# Shaping a helical minibinder against ferredoxin III

A lone tryptophan, large and flat, stands out in the cysteine-rich sequence of the nif-specific ferredoxin III from Vulcanococcus limneticus. This protein was the target for a 70-residue minibinder.

Target sequence: MTLMTTQALTALTFGGNSWTPQFVQSIDQSLCIGCGRCFKSCGRSVLMLRCLDEEGQLIASDDEEDEEYERKVMTIAAQQHCIGCQSCLRACPKNCLSHAPLSL

Starting binder: SDEKKRLAMIYAVNVFMQQNPDDEEFEDLIKKPLSKDVLKKFKSLLEKKVDTNDPDVKGNIAFIDELLAS

Folding the sequences together gives this model.
């Protein structure tokens, strides 16, 4: 279990109800076709399209203009910006995004 | 702070989408960068489209008001 840095977050609503929000956790790169629909749906800068080489390794962001790449895949660049709306899940045509609870 | 603004939006998503699934105005709003203007619009949507007698809704609106005042 990975905890975010804020210790004051709670799993209760303002009305005292128990609540388990679901945040983007992982992307199955083997299913991803690099279409960008999830990125377009997410306005919170959570996701970033990256390039993979022939060995399946991410090419460093600095080098993506200069290096040949095999394909593009979506990655999670800033999970801490996620608000749990799941628009990316609904937008993905290959169902490659997984969501899970995080502590509030 | 930005963390408190994010928390306000996480709670607003929970409250609003339970009662208003697939609302286009709300879905467009959550795509925008986090800001006080976005928080004002969330407050307006909560007041218009969600039961304001619900303690979760009242608490969310009060929290947004605190952030807008700071």
């Amino acid at each position: 279990m990975t905890l975010m840095t804020t210790q004051a977050l709670t799993a209760l609503t303002f009305g005292g109800n128990s609540w388990t929000p679901q945040f983007v956790q992982s992307i199955d790169q083997s299913l991803c076709i690099g279409c960008g629909r999830c990125f377009k749906s997410c306005g919170r800068s959570v996701l970033m399209l990256r390039c993979l080489d022939e060995e399946g390794q991410l090419i460093a962001s600095d080098d993506e203009e200069d290096e040949e790449y095999e394909r593009k895949v979506m990655t999670i660049a800033a999970q801490q910006h996620c608000i749990g709306c799941q628009s990316c899940l609904r937008a993905c045509p290959k169902n490659c995004l997984s969501h899970a609870p995080l502590s509030l | 702070s930005d963390e408190k603004k994010r928390l306000a939006m996480i709670y607003a998503v929970n409250v609003f989408m339970q009662q208003n699934p697939d609302d286009e105005e709300f879905e467009d709003l959550i795509k925008k960068p986090l800001s006080k203007d976005v928080l004002k619009k969330f407050k307006s949507l909560l007041e218009k489209k969600v039961d304001t007698n619900d303690p979760d809704v009242k608490g969310n609106i009060a929290f947004i008001d605190e952030l807008l005042a700071s």

All structures here were computer models, and all effects on binding were predicted from them rather than measured. In each round, a script changed the best design so far, called the template. Changed positions always belong to the binder.

## Round 1: positions 11 and 13

The first helix was altered by Y to F at position 11 and V to T at position 13. Neither old residue had known partners, since the starting binder could not be placed reliably on the target. Its predicted grip was loosened. The variant could not be placed either, so contacts offered no explanation.

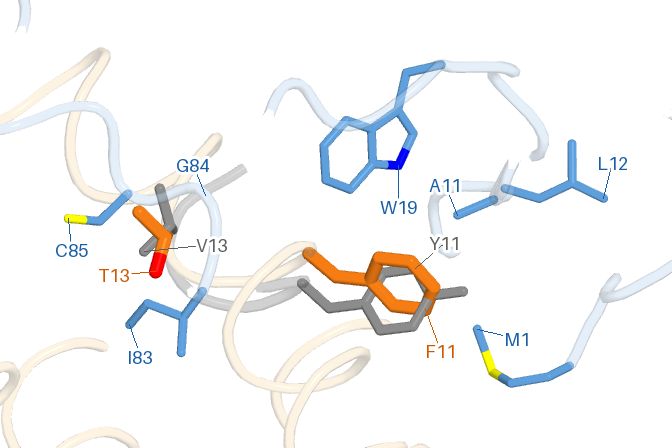
Y to F at position 11 and V to T at position 13 near target W19 and I83, with old side chains gray, new ones orange and target residues blue. In every panel, a dashed line is a polar contact in that particular model; the text counts only contacts that most of the models share.

## Round 2: positions 11 and 17

Y to Q at position 11 and M to Q at position 17 put polar amides in place of two largely hydrophobic residues, again without known partners. The pair was predicted to make the binder bind worse. Its placement remained uncertain, and the starting design stayed the template.

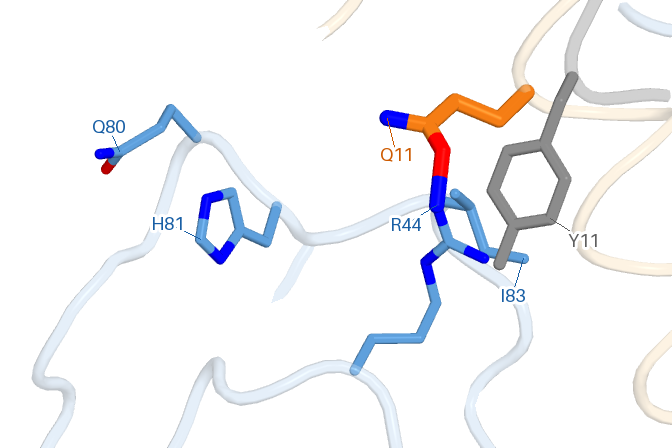
Y to Q at position 11, with the old binder laid onto the new pose, near target R44, Q80, H81 and I83.

## Round 3: positions 11 and 14

Y to Q at position 11 was next paired with N to H at position 14, where the asparagine likewise had no assigned contacts. Predicted affinity was raised, and this variant became the template.

A defined interface appeared. Binder Q11 hydrogen-bonded to the backbone of target L12 and F14 and lay against T13, F14 and W19. Binder H14 also met target W19, whose broad indole ring suits a flat neighbour. Since the same glutamine had not helped in round 2, the histidine plausibly mattered, though it was never tested alone.

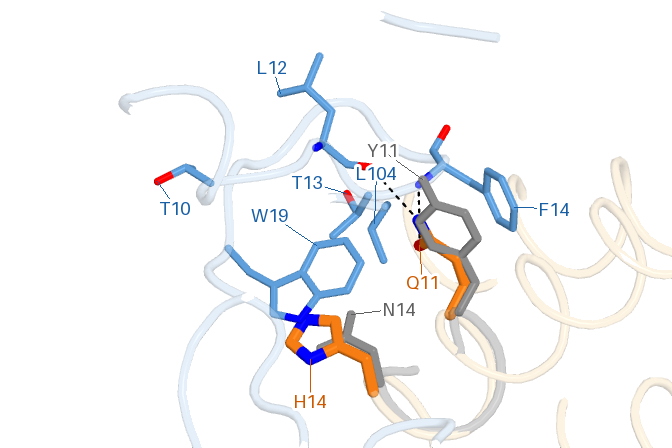
Y to Q at position 11 and N to H at position 14 beside target L12, T13, F14 and W19.

## Round 4: positions 17, 32 and 34

The changes were M to Q at position 17, K to G at position 32 and L to I at position 34. Binder M17 had rested on target C85. In a binder loop, K32 had hydrogen-bonded through its backbone to target R44, which L34 only grazed. Together, the changes were predicted to enhance affinity, and all were kept.

Binder Q17 bonded to the target's C85 backbone, G32 retained the backbone bond to R44, and I34 settled against that arginine. Binder E27 gained a hydrogen bond to target S87, while M9, I10 and K31 each lost some packing. The new polar contacts may have outweighed those losses, but no single change could be credited.

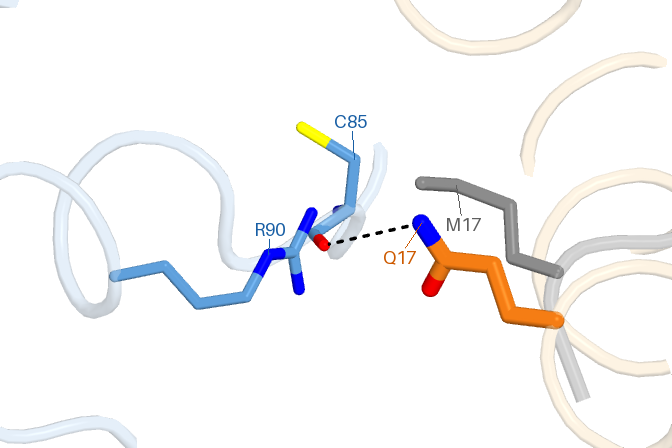
M to Q at position 17 beside target C85 and R90.

## Round 5: positions 8 and 22

This round combined A to N at position 8 with D to E at position 22. Binder A8 had brushed target F14, and D22, in a loop, had formed a salt bridge with target R90. In silico, affinity declined sharply relative to the template, and the binder lost its defined placement. Glutamate preserved the charge, so its extra length or crowding at position 8 may have been responsible.

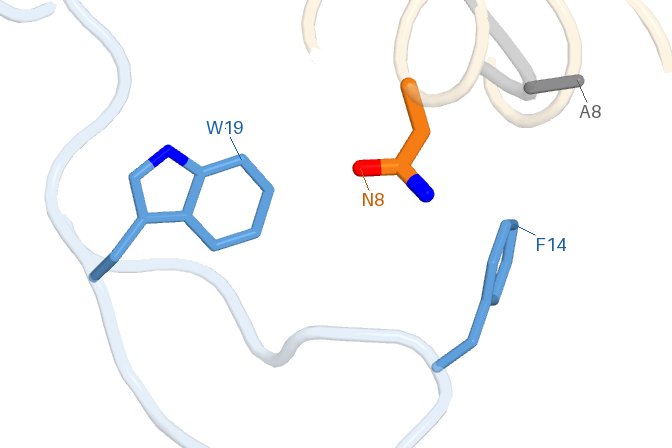
A to N at position 8, laid onto the earlier design's pose, near target F14 and W19.

## Round 6: positions 7 and 34

L to H at position 7 accompanied I to V at position 34. The leucine had lightly touched target F14, and the isoleucine had leaned on target R44. The predicted outcome for engagement of the target was a large loss, with no reliable model of the complex. Both changes reduced hydrophobic character, which may have weakened the packing.

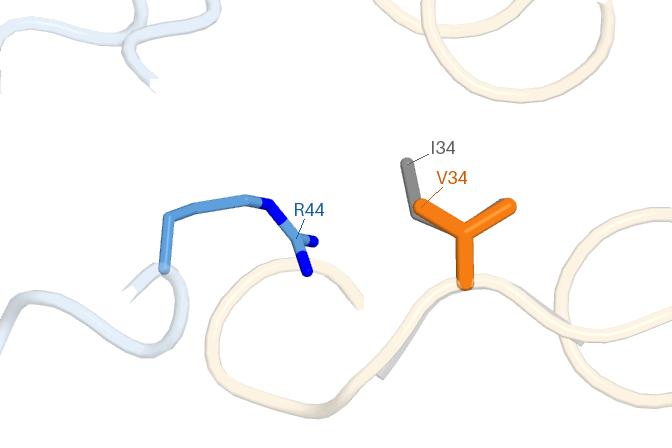
I to V at position 34, laid onto the earlier design's pose, beside target R44.

## Round 7: position 34

The binder was altered only by I to Y at position 34, replacing the side chain that lay against target R44. Its predicted grip was tightened, and the tyrosine was carried forward.

Y34 both packed against and hydrogen-bonded to the arginine. Binder M9 also regained contact with R44, while V13 left target I83. Tyrosine probably suited this spot because it offered arginine a broad ring and a polar hydroxyl together.

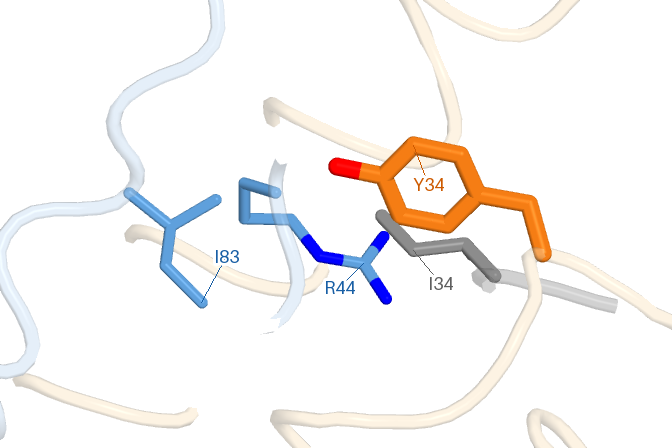
I to Y at position 34 near target R44 and I83.

## Round 8: positions 8 and 27

A to K at position 8 came with E to L at position 27, in the second helix. Binder A8 had skimmed target F14, while E27 had a hydrogen bond to target S87 and a salt bridge with R90. The pair was predicted to make binding far worse, and no dependable arrangement emerged. Leucine could supply neither polar interaction, although the long lysine might also have interfered.

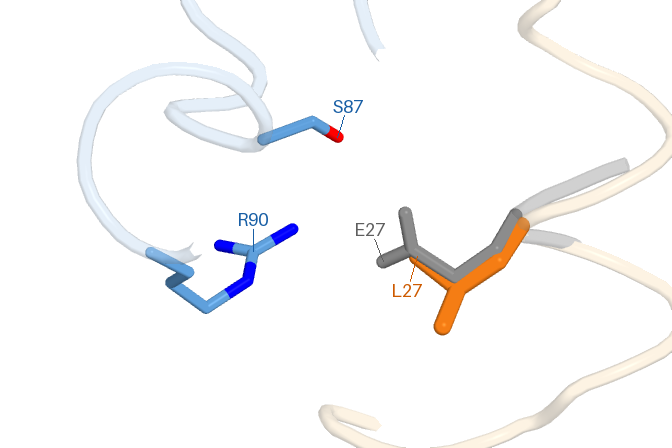
E to L at position 27, laid onto the earlier design's pose, near target S87 and R90.

## Round 9: positions 5 and 42

The changes were K to A at position 5, in the first helix, and F to V at position 42, in the third. Neither old residue had touched the target consistently. Predicted affinity was raised, and both changes entered the template.

The new residues made no lasting target contact either. Binder K31 gained a hydrogen bond to the backbone of target S41, and M9 lost its contact with R44. The helices may have shifted, but the contacts did not clearly explain the gain.

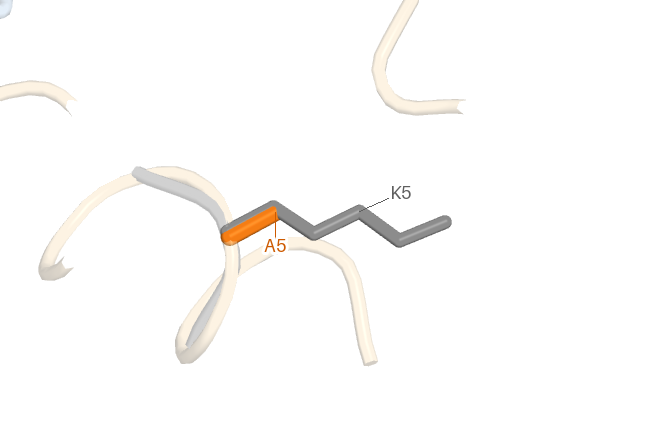
K to A at position 5, with no target residue close enough to be drawn.

## Round 10: positions 27 and 34

E to M at position 27 was combined with Y to I at position 34. The glutamate had engaged target S87 and R90, and the tyrosine had held target R44. Compared with the template, the pair was predicted to reduce affinity greatly.

Binder M27 rested on target C85, I34 still lay against R44, and V13 returned to I83. However, the polar bonds of both old residues disappeared, as did the bond from binder K31 to target S41. Hydrophobic contact apparently could not replace them.

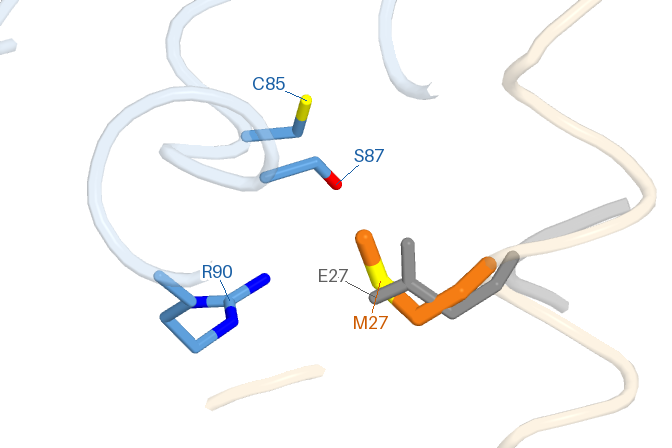
E to M at position 27 near target C85, S87 and R90.

## Round 11: positions 11 and 34

This round made Q to M at position 11 and Y to E at position 34. Binder Q11 had bonded to the backbone of target L12 and F14 beside W19, and Y34 had bonded to and covered target R44. In silico, affinity fell far below the template's, and the placement became uncertain. An opposite charge for the arginine was not enough in this pair, perhaps because the ring was gone, or because methionine fitted poorly at position 11.

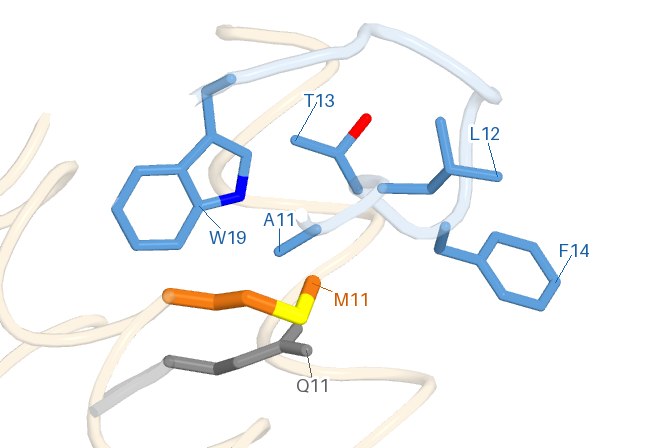
Q to M at position 11 near target L12, T13, F14 and W19.

## Round 12: position 55

P to L at position 55 replaced a residue of the fourth helix that only skimmed target G15. The predicted outcome was essentially no change, so the template kept its proline. Leucine touched G15 just as lightly, suggesting that this position contributed little to the interface.

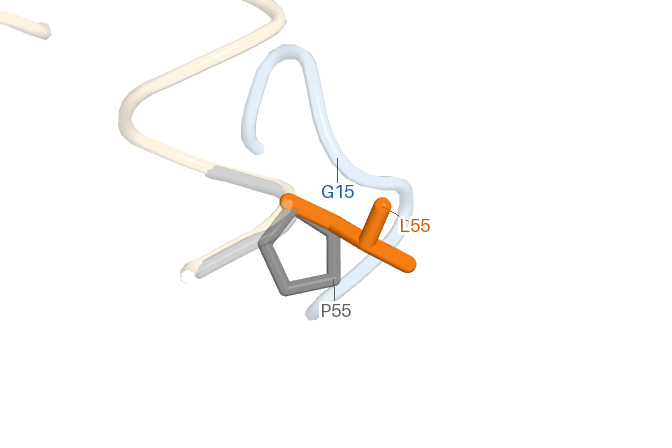
P to L at position 55 beside target G15.

## Round 13: positions 6 and 31

The binder was altered by R to Y at position 6 and K to H at position 31. R6 had bonded to the backbone of target Q80 and C82 and lain against H81. K31 had contacted target S41 and G43, bonding to the S41 backbone and, through its own backbone, to R44. The predicted grip was loosened considerably.

Binder Y6 kept the C82 bond but lay on target I83, while H31 engaged G43 and R44 without S41. Binder M9, I10 and G32 lost their contacts with target I83, W19 and R44, respectively. The rings probably could not match the reach of the flexible, basic side chains, and so disturbed their neighbours.

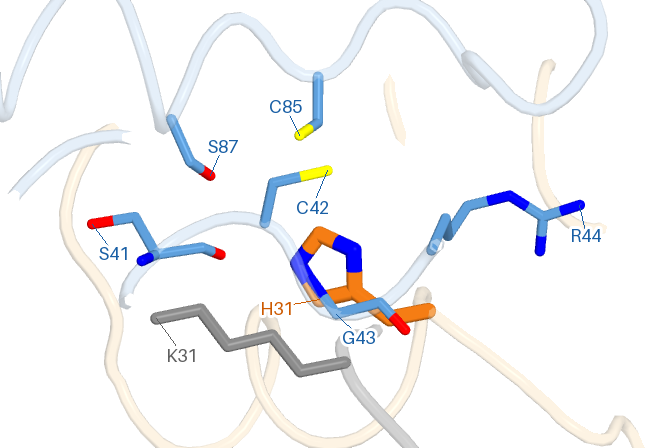
K to H at position 31 near target S41, G43 and R44.

## Round 14: positions 31 and 55

K to R at position 31 came with P to E at position 55. The lysine had sat against target S41 and G43, and the proline at the fringe of G15. The pair was predicted to make binding much worse, leaving no trustworthy placement. Arginine's wider tip may have fitted poorly, but a new charge at position 55 could not be excluded as the cause.

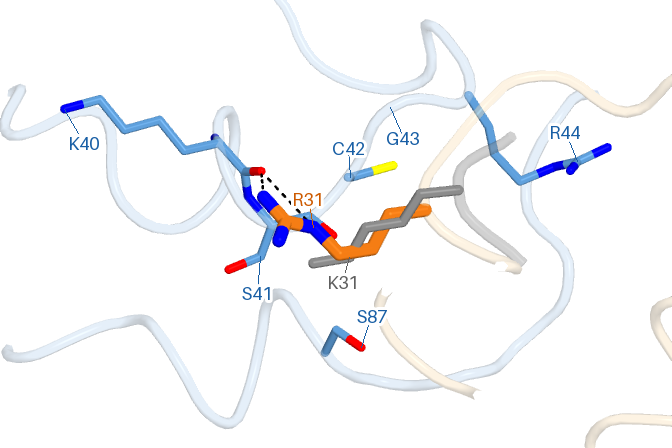
K to R at position 31 near target S41, G43 and R44.

## Round 15: positions 8 and 27

Next came A to F at position 8, at the edge of target F14, and E to R at position 27, the partner of target S87 and R90. Predicted affinity was lowered steeply, and the complex was no longer well defined. Reversing the charge probably set up repulsion with R90, and phenylalanine may have been too bulky for the alanine's place.

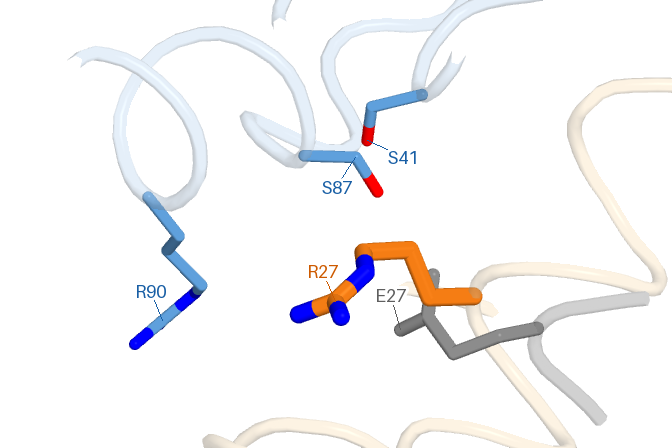
E to R at position 27 near target S41, S87 and R90.

## Round 16: position 9

M to I at position 9 exchanged a residue that had rested on target I83. This change alone was predicted to reduce affinity severely, and the binder could no longer be positioned with confidence. Hydrophobicity was evidently insufficient. Isoleucine branches close to the backbone and probably lacked methionine's flexible reach.

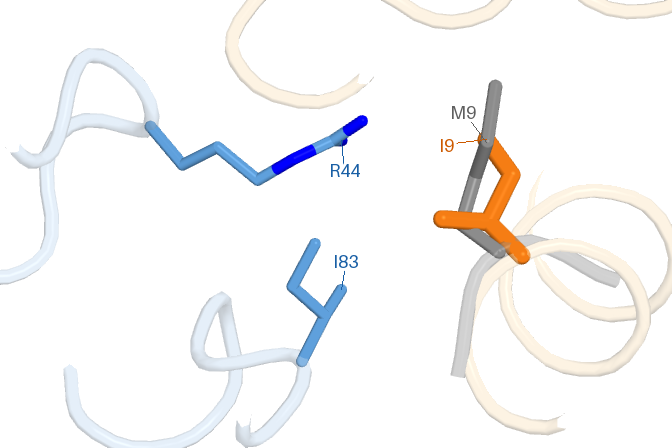
M to I at position 9 near target R44 and I83.

## Round 17: positions 14 and 34

H to I at position 14 and Y to Q at position 34 replaced the rings that had met target W19 and R44, respectively. In silico, affinity declined greatly, and no settled arrangement was found. The loss of flat packing surfaces was a plausible cause, though the two effects could not be separated.

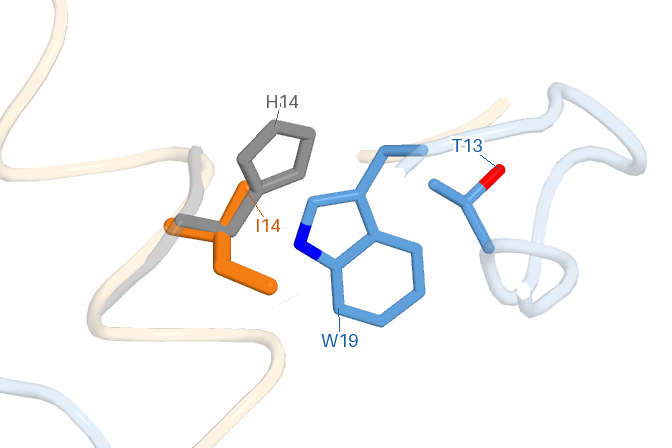
H to I at position 14, laid onto the earlier design's pose, near target T13 and W19.

## Round 18: positions 11 and 17

The changes were Q to Y at position 11 and Q to R at position 17. Binder Q11 had bonded to the backbone of target L12 and F14 and touched T13, F14 and W19. Q17 by now only grazed target C85 and R90. The predicted outcome was an improvement, and both changes were kept.

Binder Y11 gave up the backbone bonds but nestled against target F14 and W19. R17 lay on target C85 and bonded to its backbone, despite the nearby positive charge of R90. Binder R6, L7 and K31 gained contacts with target Q80, L104 and G43, respectively, while E27 lost its bond to S87, and I30 left R44 and I83. Aromatic packing and arginine's reach may both have helped. The tyrosine had been present from the start, so its value probably depended on the surrounding residues.

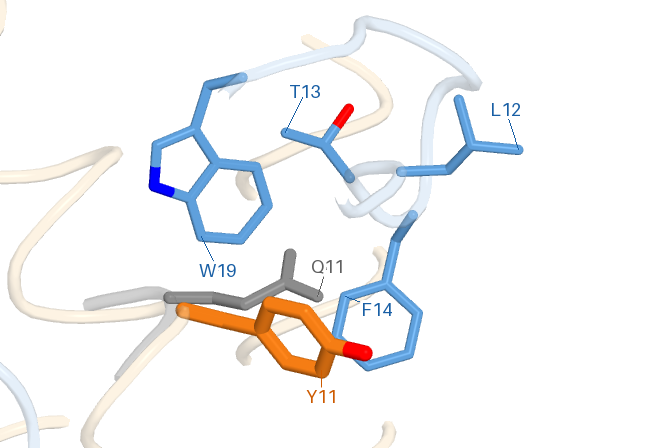
Q to Y at position 11 beside target L12, T13, F14 and W19.

## The resulting design

The variant from round 18 was the best overall, with a confidently modelled interface and far better predicted binding than the start. It retained K to A at position 5, N to H at position 14, M to R at position 17, K to G at position 32, L to Y at position 34 and F to V at position 42.

Final binder: SDEKARLAMIYAVHVFRQQNPDDEEFEDLIKGPYSKDVLKKVKSLLEKKVDTNDPDVKGNIAFIDELLAS

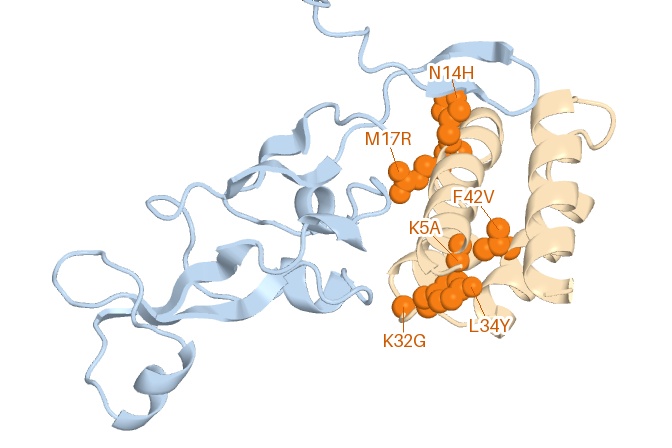
The whole final complex, with the target pale blue, the binder pale orange and side chains that differ from the start as orange spheres.

## What this target wants from a binder

The predictions favored rings and hydrophobic side chains around the target's aromatic residues. Binder I10, Y11 and H14 surrounded target W19, while Y11, N60 and F63 met F14. Nearby, binder D56 hydrogen-bonded to target T13, N17 and the G15 backbone, although positions 60 and 63 were never varied and position 56 was changed only before an interface appeared.

Along the target's cysteine-bearing loops, the models favored flexible methionine at binder position 9 against I83, with V13 and I30 against C85. Long, basic side chains suited positions 6, 17 and 31, which met the target at Q80 to C82, at C85, and at S41 and G43, respectively. Target R44 was best served by tyrosine at binder position 34, and R90 by glutamate at position 27.

The clearest change to avoid was isoleucine at position 9. The predictions also disfavored enlarging binder A8, removing the acid at position 27, and replacing R6, H14, K31 or Y34, though these warnings came from paired changes.